Designing a minibinder for a YjcQ family protein

Target, a YjcQ family protein from Bacillota: MNRKRAMYALLREIERGNEPTFKDFGLTNEMFGEIVELAMNEKLIADAIVKRAGCGNKVIYVILSNAKITMRGLDYLEENSALKKAYKGVKEIISWIH

Starting binder: GPNYEIEVNGEPTENTIPLLEYSEEEEGDYLEVEYEIKKKRYVLYVVVNGRGRVIKSKSPKKILEEGKKYVKKFASPEARELIIELLEKVLQ

This is the structural model for those sequences.
Amino acid sequence: MNRKRAMYALLREIERGNEPTFKDFGLTNEMFGEIVELAMNEKLIADAIVKRAGCGNKVIYVILSNAKITMRGLDYLEENSALKKAYKGVKEIISWIH
Amino acid sequence: GPNYEIEVNGEPTENTIPLLEYSEEEEGDYLEVEYEIKKKRYVLYVVVNGRGRVIKSKSPKKILEEGKKYVKKFASPEARELIIELLEKVLQ
């Protein structure tokens, strides 16, 4: 899985006001949660929820209903603008990142 | 076969009383109802078919109505009936 493309797709969909899911990415909850957490930790997005629980500290769910792109997230999209033409939208995410 | 876990009336913490927890590993469906002691309100975390929402209200009836609406819109047919039944059991 191409992590840079996955991050780009996540940010573009959130910027558009959409609510992408782990199924849109062809990822497990764990892998999708890791990408969303990275975006949060790098302050590319805000107000996402990633719940972890249990002995393995596994991702239980991701909630993006209130997620917003930040100014730093917009800068990330501009700095990676070479991907703009290649990213064709949510229906093409799986083929683009796998 | 059921790939889900259900807990009703879990152990209270200092701040919350867990009333319902449901999880289904294969589809990633999740349902949690809790009561926030200090804020004196119910909170529903509902995740179905990859989509999730948090609904907060002092009215359990409002939580039930909004939760059922969300589940009917987004949950798979197979999961919908069980999840609605669980919500009704805890919030009615």

All structures and binding outcomes described here came from computation rather than experiment.

Trial 1. The Glu32→Pro + Tyr45→Glu + Arg53→Ala variant was predicted to bind far less avidly than the starting design. Binder Glu32 had formed a salt bridge with target Lys51, while Tyr45 grazed target Tyr61 and Ile63, and Arg53 grazed Ile63 and Ser65. The variant could not be placed reliably. Proline removes the charge and suits strands poorly, but no single mutation could be blamed.

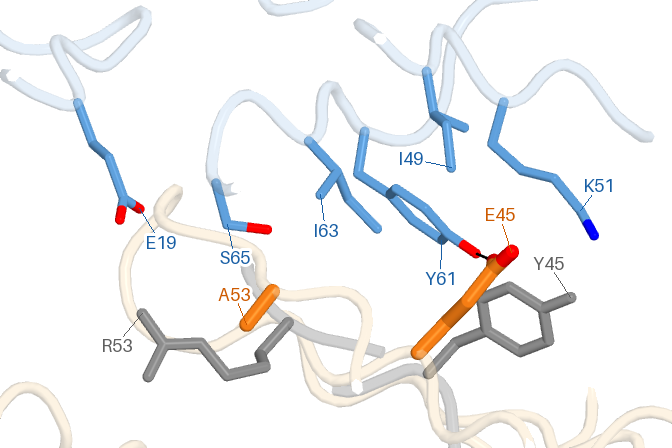
Tyr45→Glu and Arg53→Ala near target Tyr61, Ile63 and Ser65, with old side chains gray, new ones orange and target residues blue. Each close-up shows one of several predicted models, with close polar atoms joined by dashes; only those that persist from model to model count as bonds in the text.

Trial 2. Val54→Ile was expected to strengthen the complex. On the binder's fifth strand, valine had only brushed target Ile49 and Ile63, whereas isoleucine packed against Ile63. Its extra carbon probably improved the hydrophobic fit. This variant became the running best.

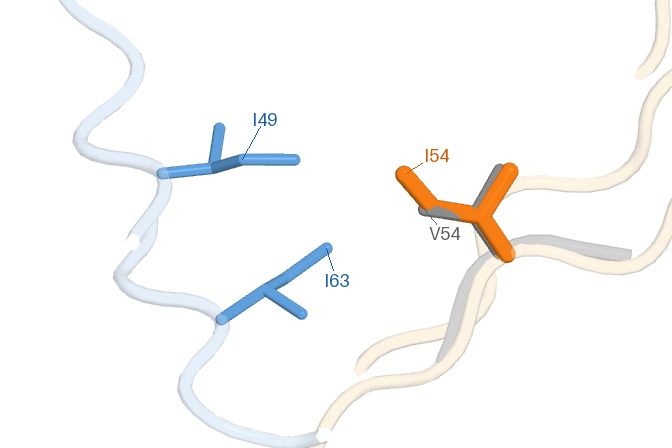
Val54→Ile beside target Ile49 and Ile63.

Trial 3. For Asn49→Asp, predicted binding deteriorated. This binder loop residue traded its hydrogen bond to target Lys23 for a salt bridge. Binder Tyr30 gained a hydrogen bond to target Lys51, and binder Arg51 exchanged its salt bridge with target Glu19 for a backbone hydrogen bond and packing on Thr21. The new charge pair may not have repaid the cost of stripping water from aspartate. Asn49 stayed.

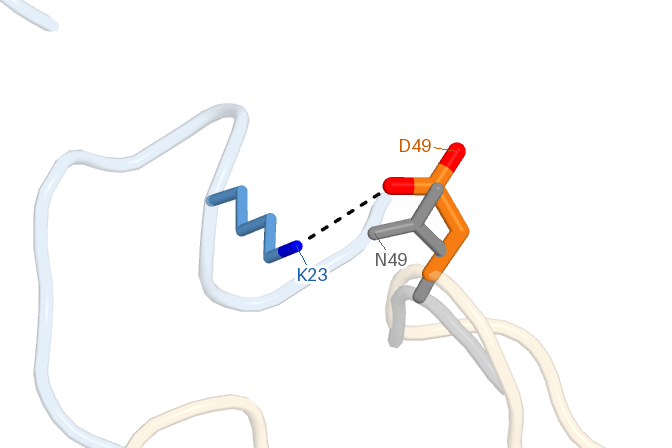
Asn49→Asp beside target Lys23.

Trial 4. The computed interface with Glu21→Arg was worse than that of the running best. Neither side chain, on the binder's second strand, touched the target consistently. Binder Arg51 again swapped its salt bridge with target Glu19 for backbone bonding and Thr21 packing, so the effect may have been indirect. The mutation was set aside.

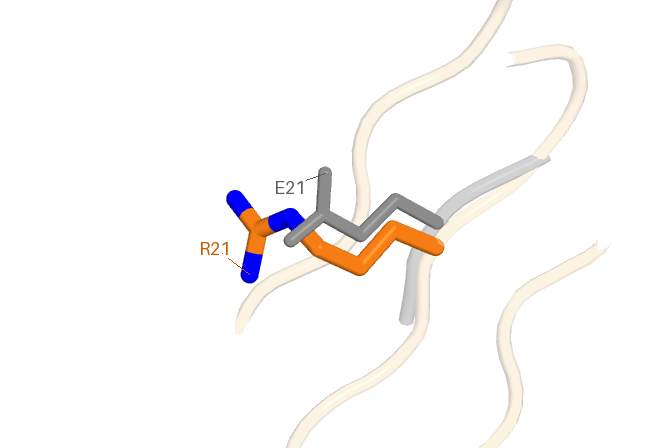
Glu21→Arg, with no target residue close enough to draw.

Trial 5. Applied to the running best, Tyr30→Thr disfavored binding in the model. From the binder's third strand, tyrosine had covered target Ile60 and Tyr61, but the smaller threonine reached only Tyr61. Leaving Ile60 uncovered plausibly explained the decline, and Tyr30 was retained.

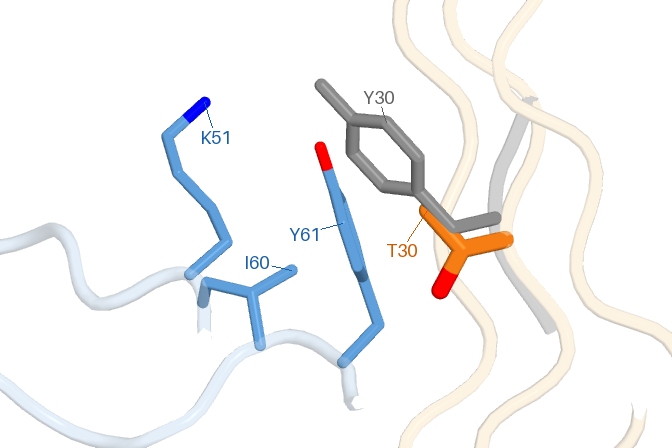
Tyr30→Thr near target Lys51, Ile60 and Tyr61.

Trial 6. Tyr22→Phe + Val47→Thr + Ser76→Asn was predicted to weaken binding greatly. Only Val47, on the binder's fourth strand, had made steady contact, resting against target Tyr61 and Ile63. No dependable binding arrangement emerged, so the contacts could not identify the cause. All three mutations were discarded.

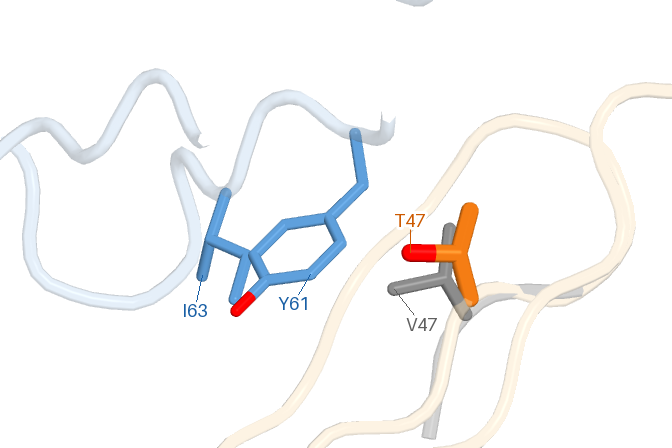
Val47→Thr beside target Tyr61 and Ile63.

Trial 7. The Glu21→Arg + Tyr30→Thr + Val47→Thr variant was predicted to bind more avidly than the running best. Binder Arg21 now lay against target Ala53 and Ile60, Thr30 kept Tyr61 but released Ile60, and Thr47 preserved valine's contacts with Tyr61 and Ile63. Binder Ser23 also reached Ile60, and Glu27 settled against target Phe22 and Thr28. The salt bridges from binder Glu27 to target Lys23 and from binder Arg51 to target Glu19 disappeared.

Two of these mutations had hurt predicted binding alone, and the third had been part of a losing set. Perhaps shrinking residue 30 made room for Arg21 and Ser23 to cover Ile60, although Thr47's contribution was not isolated. All three entered the running best.

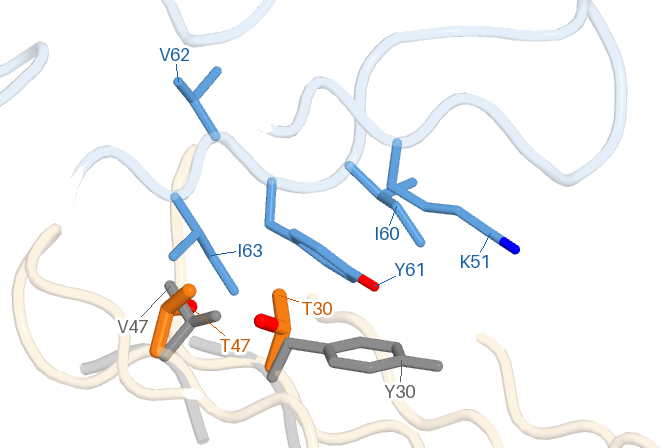
Val47→Thr and Tyr30→Thr near target Ile60, Tyr61 and Ile63.

Trial 8. Ser23→Thr + Val46→Ile + Arg51→Gln was expected to weaken the complex severely. Binder Ser23 had rested on target Ile60, Val46 had skimmed Ile63, and Arg51 had leaned on Thr21. With the variant's position uncertain, crowding by the two larger residues and loss of arginine's reach both remained possible causes. None was kept.

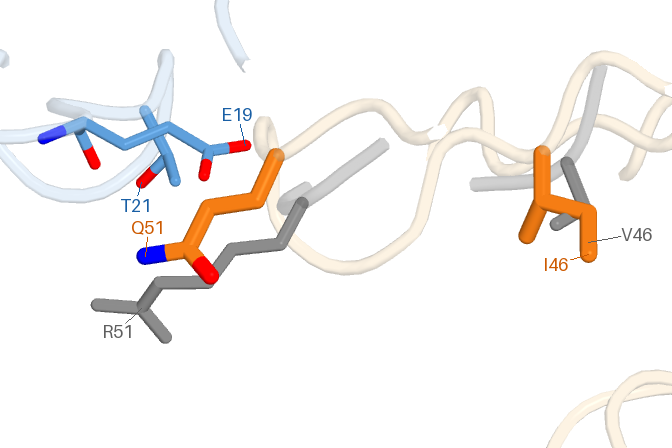
Arg51→Gln and Val46→Ile, with target Glu19 and Thr21 drawn and the variant laid onto the earlier pose.

Trial 9. With Tyr45→Asn + Asn49→Phe, predicted binding deteriorated sharply. Binder Tyr45 by now covered target Ile49, Tyr61 and Ile63, while Asn49 touched and hydrogen-bonded to target Lys23. The model found no convincing complex. Removing a ring from a hydrophobic patch and removing lysine's polar partner could each have contributed, and both mutations were dropped.

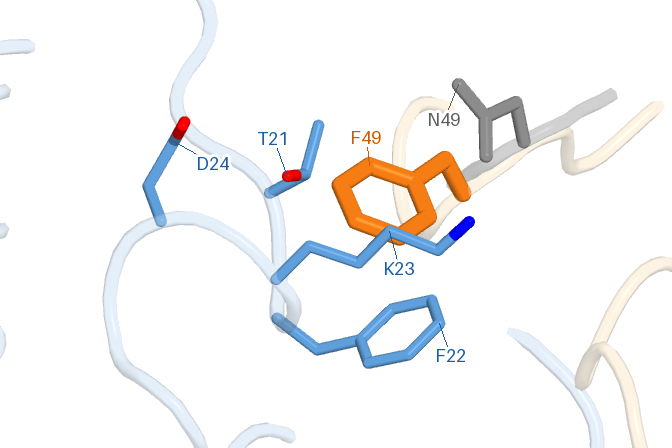
Asn49→Phe near target residues Thr21 to Asp24, with the variant laid onto the earlier pose.

Trial 10. The computed interface with Glu32→Tyr was far worse than that of the running best. From the binder's third strand, glutamate had made a salt bridge with target Lys51 and a hydrogen bond to Tyr61. The variant had no reliable placement. This single change suggested that a bulky, neutral ring could not replace the carboxylate, and Glu32 stayed.

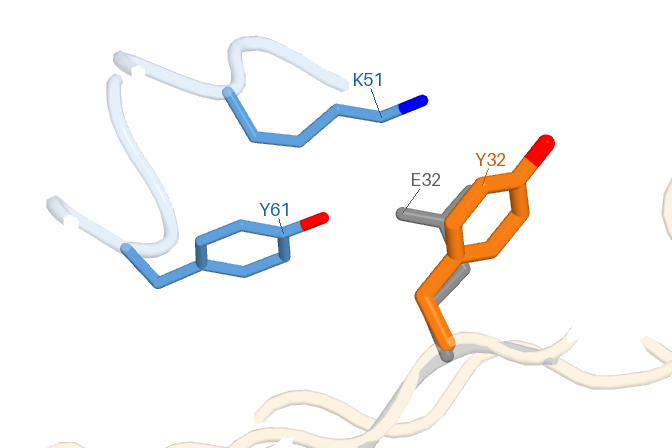
Glu32→Tyr beside target Lys51 and Tyr61, with the variant laid onto the earlier pose.

Trial 11. Applied to the running best, Glu5→Asp + Glu27→Leu strongly disfavored modelled binding. Binder residue 5 lost its faint contact with target Gly54 and Cys55. In a binder loop, Glu27 had touched target Phe22, Thr28 and Asn29 and hydrogen-bonded to the Asn29 backbone, whereas Leu27 made only a backbone hydrogen bond with Lys23. Binder Arg21 and Ser23 left Ile60, and Arg21 also left Ala53 and approached the like charge of target Lys51. The cost therefore seemed to spread across the interface. Neither mutation was kept.

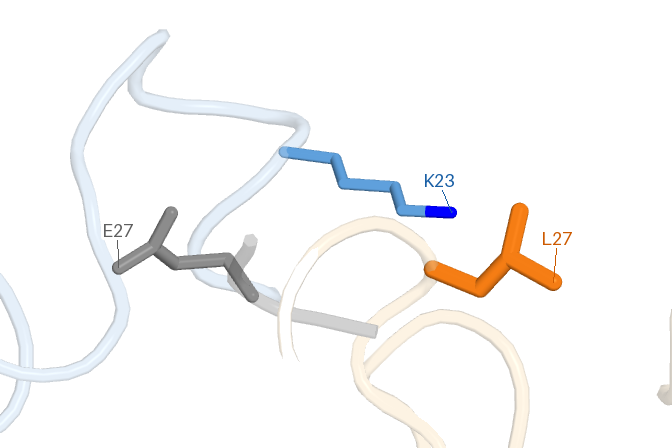
Glu27→Leu beside target Lys23, with the old binder laid onto the new pose.

Trial 12. Glu27→Asp + Gly52→Phe + Ile54→Val was predicted to weaken binding greatly. The set shortened binder Glu27, trimmed the residue touching target Ile63, and added a ring at Gly52, whose backbone had hydrogen-bonded to target Glu19. The complex could not be modelled with confidence. Crowding at position 52 was one possible cause, and the set was rejected.

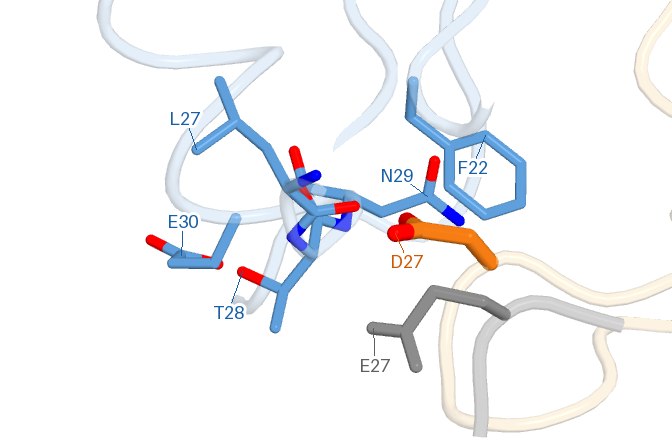
Glu27→Asp near target Phe22, Thr28 and Asn29, with the variant laid onto the earlier pose.

Trial 13. The Thr30→Tyr + Thr47→Asn + Ile54→Ser variant was likely to bind far less avidly than the running best. All three original binder residues had packed on target Tyr61 or Ile63, and no trustworthy arrangement survived their replacement. Asparagine and serine probably offered too little nonpolar surface, and tyrosine may have crowded Arg21. The running best stood.

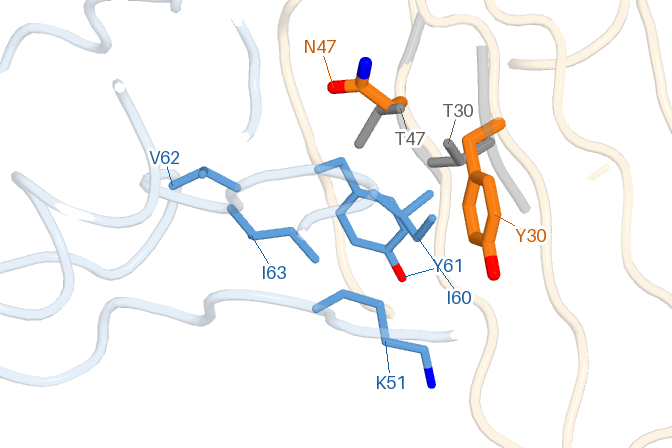
Thr30→Tyr and Thr47→Asn near target Ile60, Tyr61 and Ile63.

Trial 14. Tyr45→Arg was expected to weaken the complex severely. On the binder's fourth strand, tyrosine had spanned target Ile49, Tyr61 and Ile63, but arginine retained only Ile63. Binder Arg21 lost target Ile60, and binder Glu27 left Phe22 and Thr28 while regaining its salt bridge with Lys23. A flexible, charged chain apparently covered this hydrophobic patch poorly, so Tyr45 stayed.

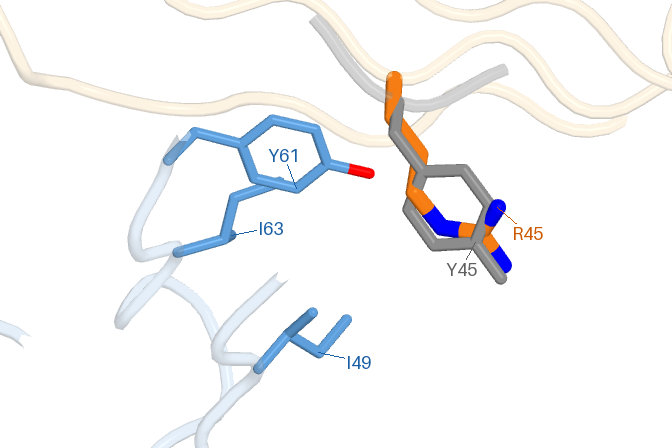
Tyr45→Arg beside target Ile49, Tyr61 and Ile63.

Trial 15. For Arg21→Glu + Ser23→Ala + Gly52→Val, predicted binding deteriorated sharply. The mutations altered both binder residues covering target Ile60 and again enlarged the glycine bonded to target Glu19. The variant's placement was too uncertain to separate these effects, and it was discarded.

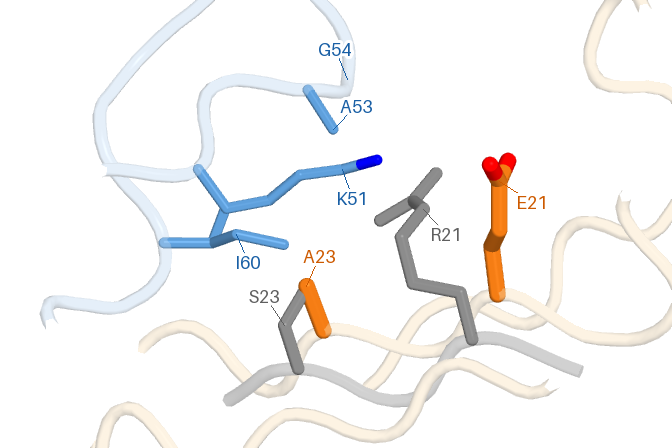
Arg21→Glu and Ser23→Ala near target Ala53 and Ile60, with the variant laid onto the earlier pose.

Trial 16. The computed interface with Thr16→Ile + Ile54→Val was better than that of the running best. Binder residue 16, on the second strand, had no lasting target contact before or after. Val54 packed on target Ile63 as isoleucine had, though in trial 2 it had only brushed it. The contacts did not explain the gain, and neither mutation could be credited alone. Both were carried forward.

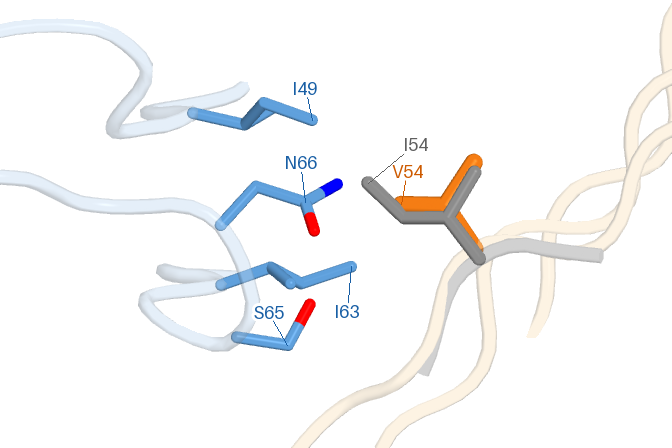
Ile54→Val near target Ile49, Ile63 and Ser65.

Trial 17. Applied to the running best, Lys61→Glu was roughly neutral for predicted binding. This residue on the binder's first helix made no steady target contact with either charge, which probably explained the tolerance. Lys61 was retained.

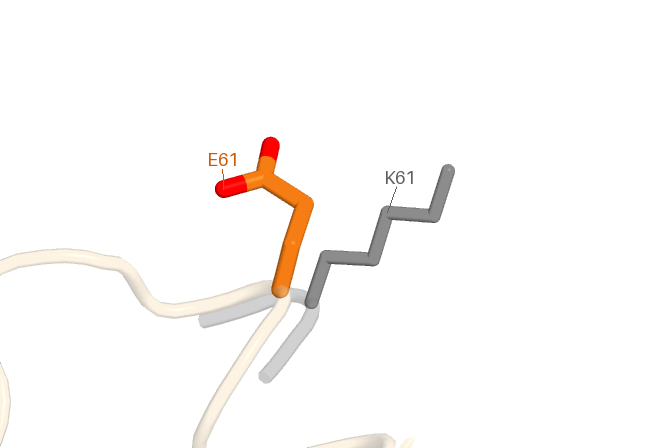
Lys61→Glu, with no target residue close enough to draw.

Trial 18. Glu26→Asp + Asn49→Ser was predicted to weaken binding greatly. Binder loop residue 26 lost its light contact with target Phe22 and Lys23, and Ser49 merely grazed Thr21 and Lys23, without asparagine's hydrogen bond. Binder Arg51 and Arg53 lost their polar bonds to target Glu19, while Arg21 moved off Ala53 toward the like-charged Lys51. The shorter side chains may have loosened the whole arrangement, and neither was kept.

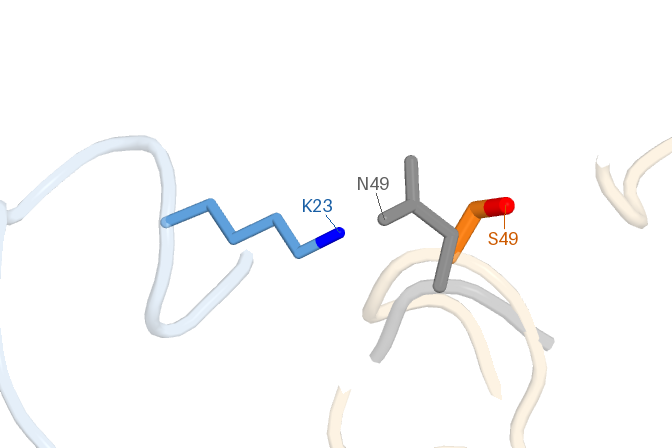
Asn49→Ser beside target Lys23.

The overall best was the design from trial 16, which had a confidently modelled interface and was predicted to bind far better than the start. It carried Thr16→Ile + Glu21→Arg + Tyr30→Thr + Val47→Thr, with position 54 back at valine.

Final binder: GPNYEIEVNGEPTENIIPLLRYSEEEEGDTLEVEYEIKKKRYVLYVTVNGRGRVIKSKSPKKILEEGKKYVKKFASPEARELIIELLEKVLQ

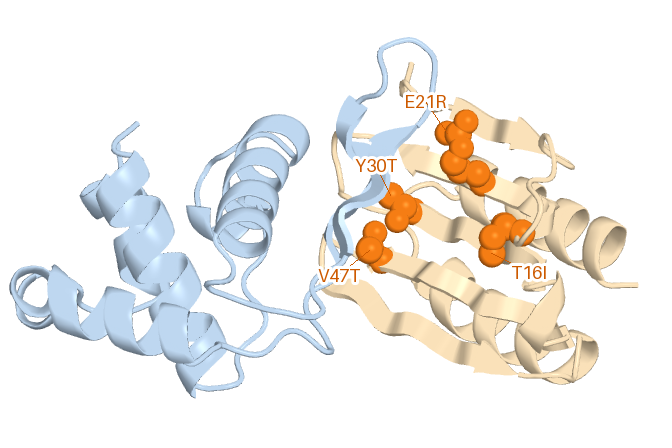
The final complex, with the target pale blue, the binder pale orange and side chains that differ from the start shown as orange spheres.

The predictions favored broad coverage of the target's hydrophobic strand residues Ile49, Tyr61 and Ile63. Binder Tyr45 spanned all three with its ring, supported by the compact, branched Thr30, Thr47 and Val54. Valine or isoleucine could serve at 54, depending on context. Binder Arg21 and Ser23 covered target Ala53 and Ile60, respectively, and arginine at 21 was favored only alongside both threonines.

Around this patch, the predictions favored complementary polar groups. Binder Glu32 and Glu34 paired with target Lys51, and Glu32 also bonded to Tyr61. Glu27 and the neutral amide of Asn49 held target Lys23, while Arg51 and Arg53 engaged target Glu19.

The clearest changes to avoid were arginine at 45, tyrosine at 32 and aspartate at 49. Enlarging Gly52, replacing Glu27 and putting asparagine at 47 or serine at 54 also looked unfavorable, though each was tested only with other mutations. An added salt bridge did not guarantee better predicted binding, and mutations disfavored alone could be favored in combination.